# A nanobody against a cyanobacterial DUF3368 protein

The surface this nanobody covers is largely hydrophobic, a stretch of helices and a connecting loop with a few charged side chains along it. It belongs to a DUF3368 domain-containing protein from Cyanophyceae, and our sequence may be just one domain of that protein. All the structures and binding effects we discuss are computed, and none is measured.

Here is the target: MIDEQLGRQIAIEHNLKITGILGILIEAKRQGFIPLVKPILDDLINIAQFWVNPSLYNRILSIVRES

And here is the starting nanobody: QVQLVESGGGLVQAGGSLRLSCAVSGRTFGIIYNGWFRQAPGKEREFVAGITSFSGRTYVADSAKGRFTISRDNAKNSVYLQMDSLKPEDTALYYCAALALRPRPFTLVLGGAAYWGQGTQVTVSS

The two are predicted to dock like this:
Amino acid sequence: MIDEQLGRQIAIEHNLKITGILGILIEAKRQGFIPLVKPILDDLINIAQFWVNPSLYNRILSIVRES
Amino acid sequence: QVQLVESGGGLVQAGGSLRLSCAVSGRTFGIIYNGWFRQAPGKEREFVAGITSFSGRTYVADSAKGRFTISRDNAKNSVYLQMDSLKPEDTALYYCAALALRPRPFTLVLGGAAYWGQGTQVTVSS
């Protein structure tokens, strides 16, 4: 029970951080500040150890037309 | 916060080279990307080159591929743009830029902040 509640809270907090970061990257590309979202997102996943659901990852790259 | 100061611009003959420098100072924590942009009179500002903070992966605009190289020296907190085989159409005001992720007070959401330098003029004569 406690472990399940702690796990849920951690996932909610992580999802809020991921959603915020993805929005920042999408907007930065829209404004022409970065040319590509994928390299930065991959750095966050592979080096900064952010976890992103594979279907969300693919959807974000489709939205920014980098799939 | 973050200060970006460009240097190394000037007048150069077509076919020549210049190296632009961007000194990065202040609260540099959270910078995830640095870029070089340029703006010629009467034109929109355009991307030239970028480098990611974690992996150092680089990207160069098609108009500059094979001629411009972006690099970073973490020990000097500096980002560089080596410009070779310069053409008159490269004449522009060149800006250094940084994208940082910042914690927002009283929330779990990260904010984004973009920082720009003042620009350094590059003029390529034919």

We number each chain sequentially, without an antibody numbering scheme. At the outset, the target's Phe33 lies against the binder's CDR3 and framework. The binder's CDR1 meets the target's Ile34, Pro35 and Ile40, CDR2 reaches Asp43 and Ile47, and CDR3 extends to Leu16, Ile21 and Ile24. Each mutant carries one change and is compared with the current lead, the best design so far.

## CDR3 beside the target's Ile21

We begin with phenylalanine in place of the binder's Leu110, and the modelled interaction gets stronger. Either side chain packs against the target's Ile21, while the binder's Leu101 gains contact with the target's Leu44. The larger ring may fill this hydrophobic area more fully. This mutant becomes the current lead.

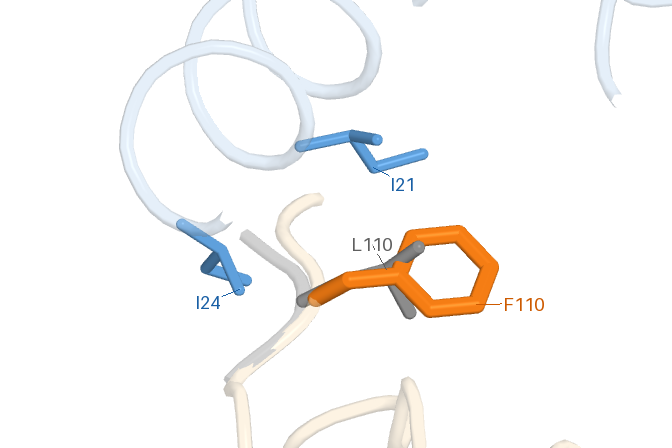
Phenylalanine (orange) in place of the binder's Leu110 (gray), with the target's Ile21 and Ile24 in blue. Each close-up shows one of several predicted models, with close polar atoms joined by dashes; the text follows the consensus of the predictions, so the two can differ.

## CDR2 and CDR3 around Pro39, Leu16 and Asp43

Lysine in place of the binder's Arg57 leaves the modelled interaction about the same. Both residues only graze the target's Pro39. Nearby, the binder's Thr52 picks up Pro39 and Phe54 gains a backbone hydrogen bond with the target's Asp43, to no evident benefit. Arginine stays.

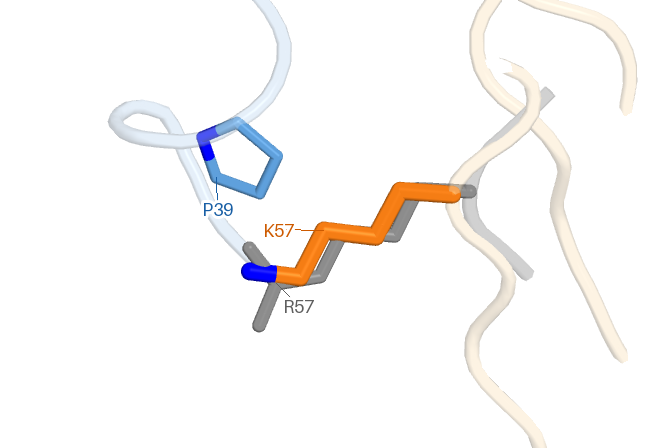
Lysine in place of the binder's Arg57, with the target's Pro39.

With threonine in place of the binder's Val109, predicted binding holds steady. Valine rests on the target's Leu16, whereas the similarly shaped but more polar threonine finds no lasting contact. The binder's Phe110 does gain the target's Lys17. We keep valine.

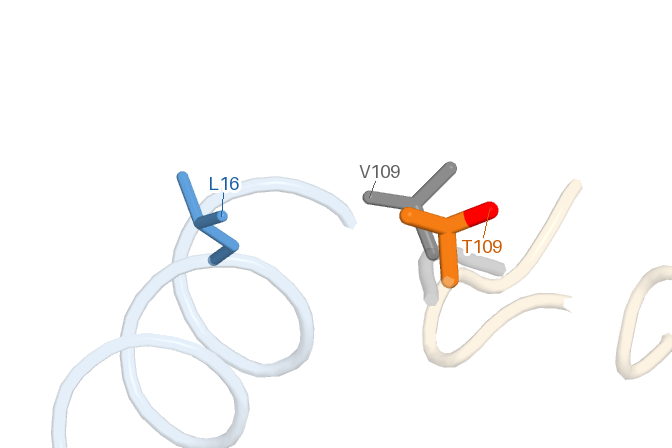
Threonine in place of the binder's Val109, with the target's Leu16.

Next comes arginine in place of the binder's Ser53, with no real shift in the modelled interaction. Serine brushes the target's Asp43, and arginine forms a backbone hydrogen bond with it, though no salt bridge. The binder's Thr52 trades its hydrogen bond to Asp43 for packing on the target's Pro39, Ile40 and Asp43. The binder's Tyr33 and Leu101 lose the target's Pro35 and Leu44, respectively. Gains and losses may cancel, and serine remains.

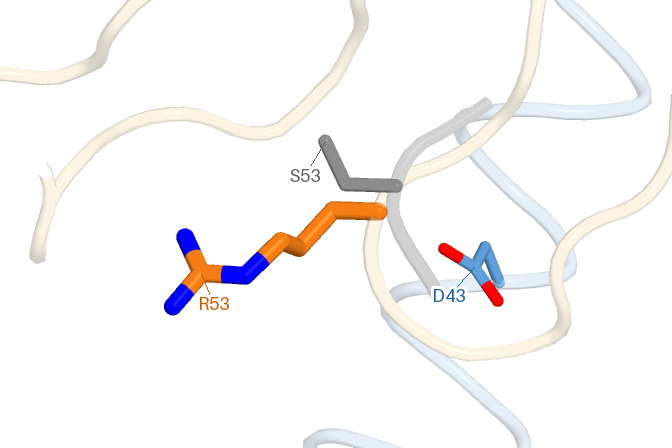
Arginine in place of the binder's Ser53, with the target's Asp43.

Threonine in place of the binder's Arg57 also makes little difference to predicted binding. Contact with the target's Pro39 remains marginal. The binder's Thr52 gains the target's Pro39 and Ile40, and Phe54 again adds a backbone hydrogen bond with Asp43. Neither length nor charge seems necessary at position 57, and the current lead stands.

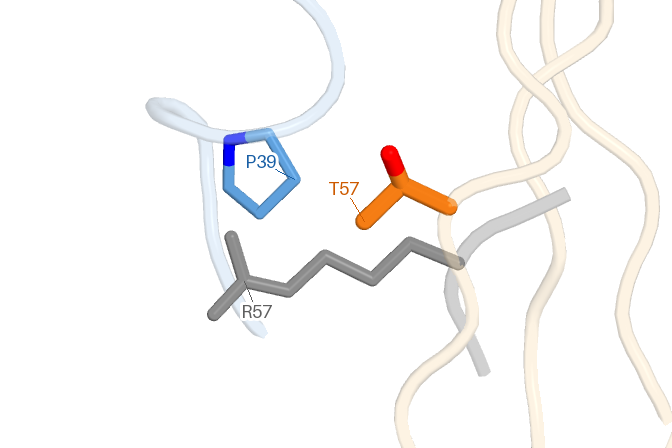
Threonine in place of the binder's Arg57, with the target's Pro39.

## CDR3 at the target's Phe33

When we put threonine in place of the binder's Leu99, the modelled interaction gets much weaker. Leucine is part of the hydrophobic cluster around the target's Phe33. The mutant yields no reliable bound arrangement, so we have no new contacts to inspect. A shorter, polar side chain plausibly leaves the ring poorly covered. We retain leucine.

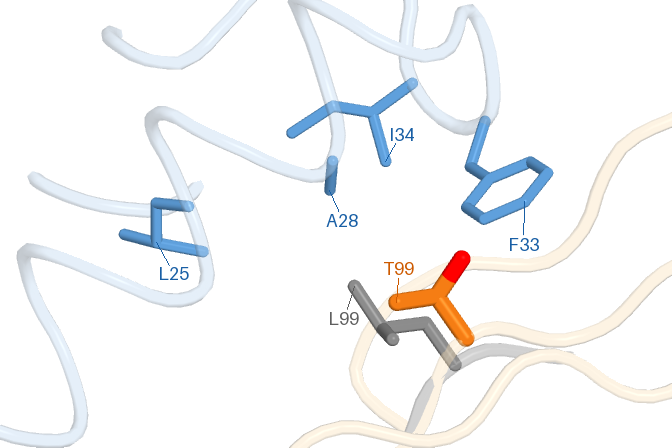
Threonine in place of the binder's Leu99, with the target's Leu25, Ala28, Phe33 and Ile34.

## The target's Ile47 and Leu16

Leucine in place of the binder's Phe54 strengthens the modelled interaction. Phenylalanine lies against the target's Asp43, Ile47 and Ala48, and leucine keeps Asp43 and Ile47 while giving up Ala48. Elsewhere, the binder's Phe110 gains the target's Lys17. A smaller side chain may sit more comfortably on this helix, though the contacts alone do not establish why. The current lead now carries Leu54 and Phe110.

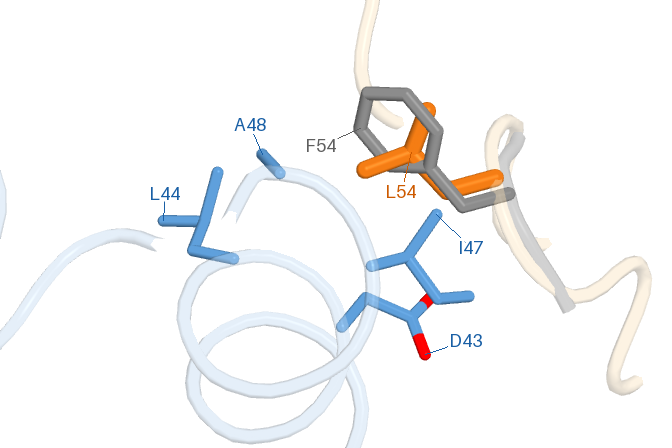
Leucine in place of the binder's Phe54, with the target's Asp43, Leu44, Ile47 and Ala48.

Predicted binding hardly moves with tyrosine in place of the binder's Val109. The ring meets the target's Leu16 just as valine does, and its extra bulk finds no new partner. Valine stays.

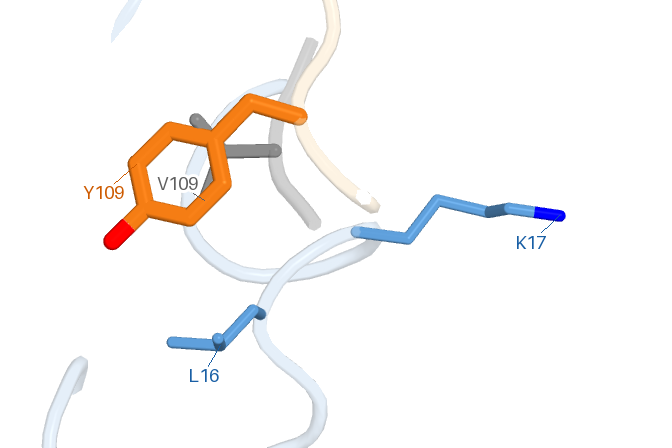
Tyrosine in place of the binder's Val109, with the target's Leu16 and Lys17.

## CDR1 at the target's Pro35

Now we try leucine in place of the binder's Tyr33, and the modelled interaction weakens sharply. Tyrosine spans the target's Ile34, Pro35 and Ile40, while the leucine mutant cannot be placed on the target with confidence. Aromatic rings pack well against proline, so this site may need a broad, flat face that leucine cannot supply. We keep tyrosine.

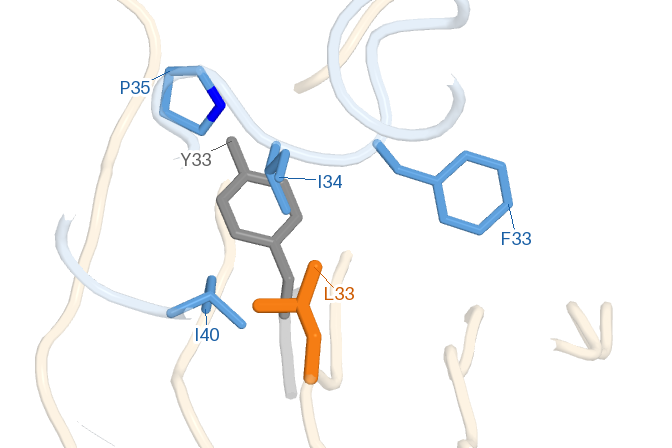
Leucine in place of the binder's Tyr33, with the target's Phe33, Ile34, Pro35 and Ile40.

## CDR2 near Asp43, CDR3 near Lys17

Lysine in place of the binder's Arg57, now on the updated lead, leaves predicted binding essentially level. In this background arginine packs against the target's Pro39 and forms a salt bridge with Asp43. Lysine loses the bridge and only skims Pro39. Water competes well for exposed charges, which may explain why the bridge seems dispensable. The change is not adopted.

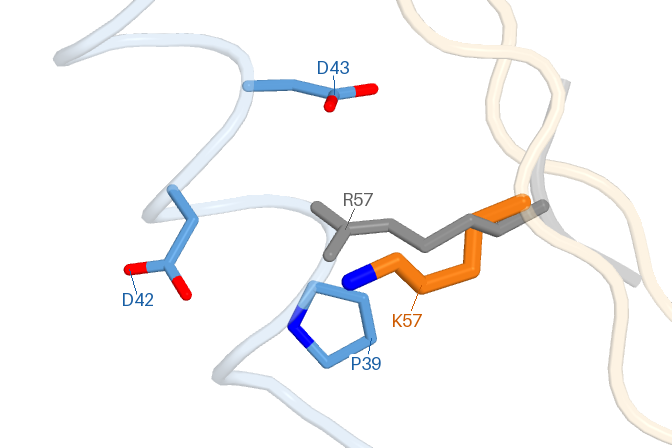
Lysine in place of the binder's Arg57, with the target's Pro39, Asp42 and Asp43.

Tyrosine in place of the binder's Phe110 gives a modelled interaction of similar strength. Both rings contact the target's Lys17 and Ile21, and tyrosine also reaches Phe50. The added hydroxyl appears tolerated but brings no advantage, so phenylalanine stays.

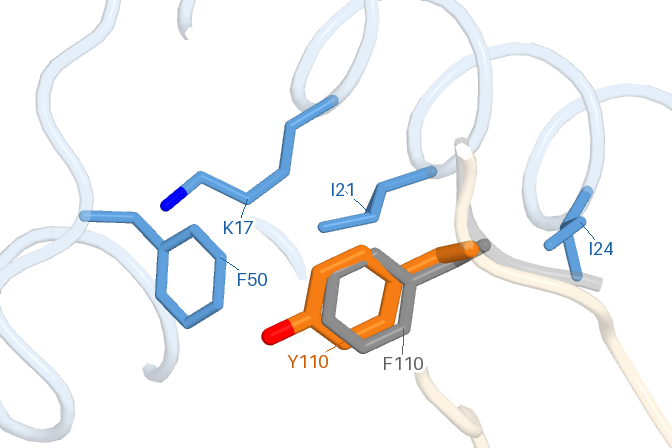
Tyrosine in place of the binder's Phe110, with the target's Lys17, Ile21, Ile24 and Phe50.

We return to threonine in place of the binder's Val109, and predicted binding is again about unchanged. Valine's packing on the target's Leu16 fades to a light touch, suggesting that this contact contributes little. The current lead stands.

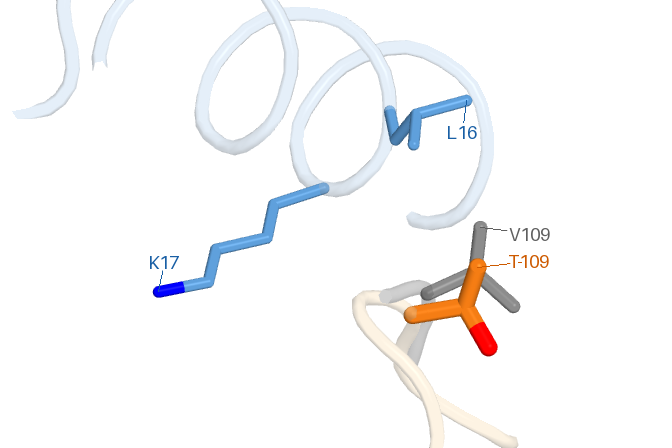
Threonine in place of the binder's Val109, with the target's Leu16 and Lys17.

## The helix bearing Ile40 and Asp43

With phenylalanine in place of the binder's Ile32, the modelled interaction becomes far weaker. Isoleucine packs against the target's Ile40. Phenylalanine keeps that contact and adds Leu25, and the binder's Tyr33 now packs on the target's Phe33 and hydrogen bonds to its backbone. But Tyr33 loses the target's Pro35, the binder's Ser55 loses its backbone hydrogen bond with Asp43, and Leu101 loses the target's Ile24. The bulky ring probably nudges its neighbours out of position. We retain isoleucine.

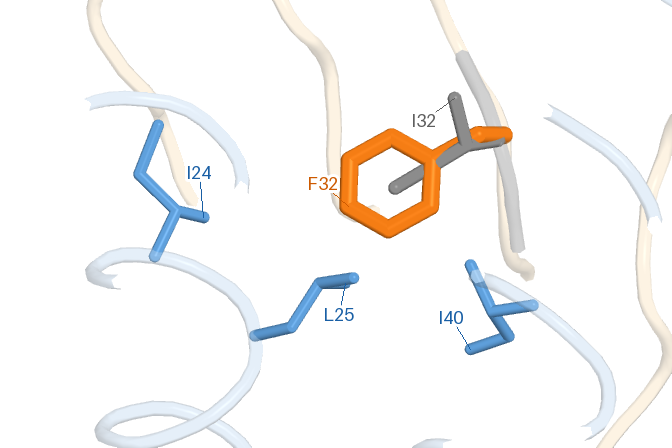
Phenylalanine in place of the binder's Ile32, with the target's Ile24, Leu25 and Ile40.

Leucine in place of the binder's Ser55 causes a large drop in predicted binding. Serine hydrogen bonds with the target's Asp43 through backbone and side chain, whereas leucine merely packs against Asp43 and Ile47. Covering a carboxylate with hydrocarbon while removing its hydrogen bonds is likely to be costly. Serine stays.

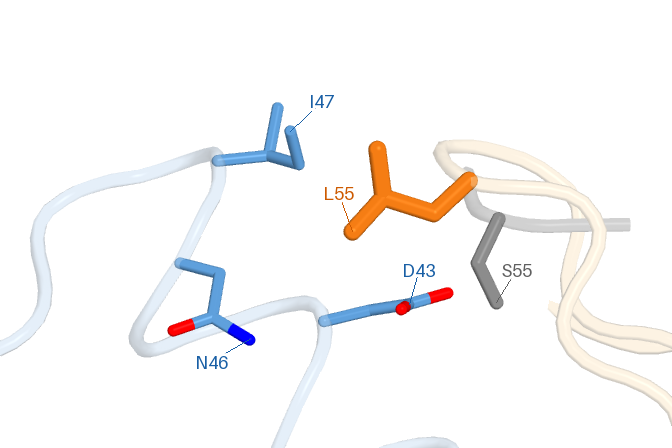
Leucine in place of the binder's Ser55, with the target's Asp43, Asn46 and Ile47.

## CDR3 along Leu16 and Ile24

Arginine in place of the binder's Val109 has no appreciable effect on the modelled interaction. Valine's contact with the target's Leu16 disappears, and arginine finds no stable partner. Since polar, aromatic and charged replacements all fare alike, this position probably lies at the margin of the interface. We keep valine.

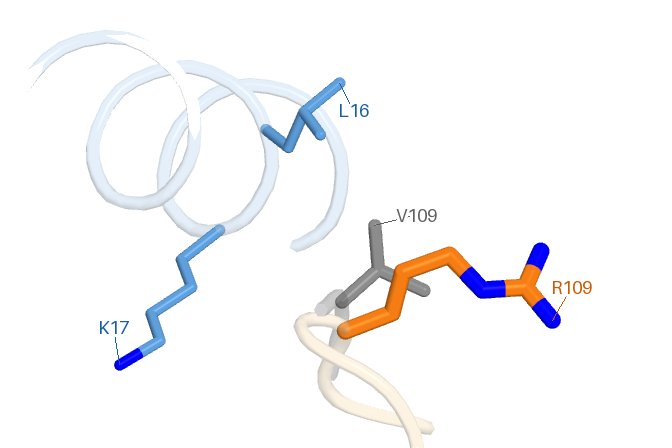
Arginine in place of the binder's Val109, with the target's Leu16 and Lys17.

With serine in place of the binder's Ala113, the modelled interaction gets stronger. Alanine has no consistent target contact, and serine only just reaches the target's Ile24, but the binder shifts on the surface. Its Leu108 leaves the target's Glu13 and Leu16, and its Phe110 leaves Lys17 and settles against Glu27, Ala28 and Gln31. Serine's own contact hardly explains the gain, which may come from this reseating of CDR3. We carry the change forward.

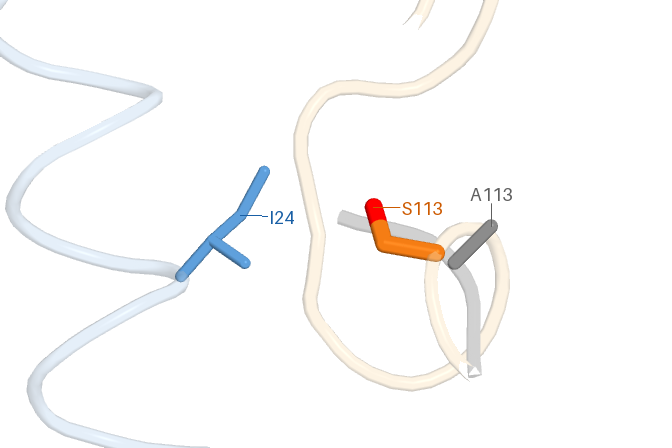
Serine in place of the binder's Ala113, with the target's Ile24 and the old binder laid onto the new pose.

## The assembled interface

The best design overall combines Leu54, Phe110 and Ser113. Its modelled interaction is much stronger than that of the starting nanobody, although confidence in the predicted interface is only moderate.

Its sequence is: QVQLVESGGGLVQAGGSLRLSCAVSGRTFGIIYNGWFRQAPGKEREFVAGITSLSGRTYVADSAKGRFTISRDNAKNSVYLQMDSLKPEDTALYYCAALALRPRPFTLVFGGSAYWGQGTQVTVSS

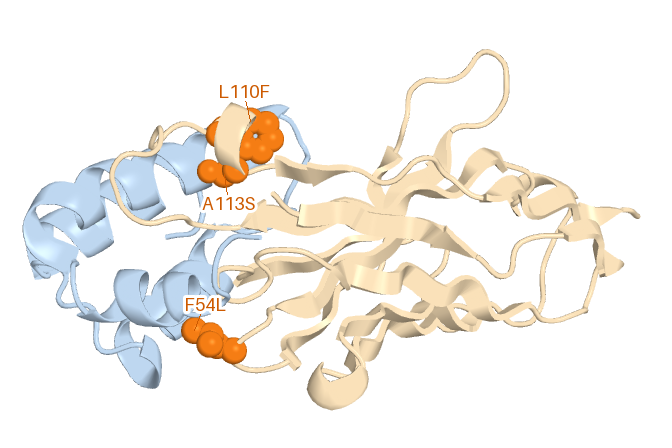
The whole final complex, with the target pale blue, the binder pale orange and side chains that differ from the start as orange spheres.

So what does this target want? The predictions favor a hydrophobic enclosure for its Phe33, supplied by the binder's Phe37, Ala97, Leu99, Phe110, Ala114 and Trp116. Of these, Leu99 looks important to preserve. They also favor the binder's aromatic Tyr33 across the target's Ile34, Pro35 and Ile40, with the binder's Phe47 and Tyr59 joining it at Pro35 and a modestly sized isoleucine at position 32.

At the target's Asp43, the models favor small hydrogen-bonding partners, as the binder's Thr52 and Ser55 provide, with leucine at 54 against the target's Ile47. In CDR3, the binder's Leu101 covers the target's Ile21 and Ile24, and the preferred design has an aromatic ring at 110 and serine at 113. Binder positions 53, 57 and 109 tolerate the replacements tried, without predicted gain.

The changes to avoid, by these predictions, are a short polar residue at the binder's position 99, loss of the ring at 33, extra bulk at 32, and a hydrophobic side chain at 55 where the target's Asp43 needs a hydrogen bond.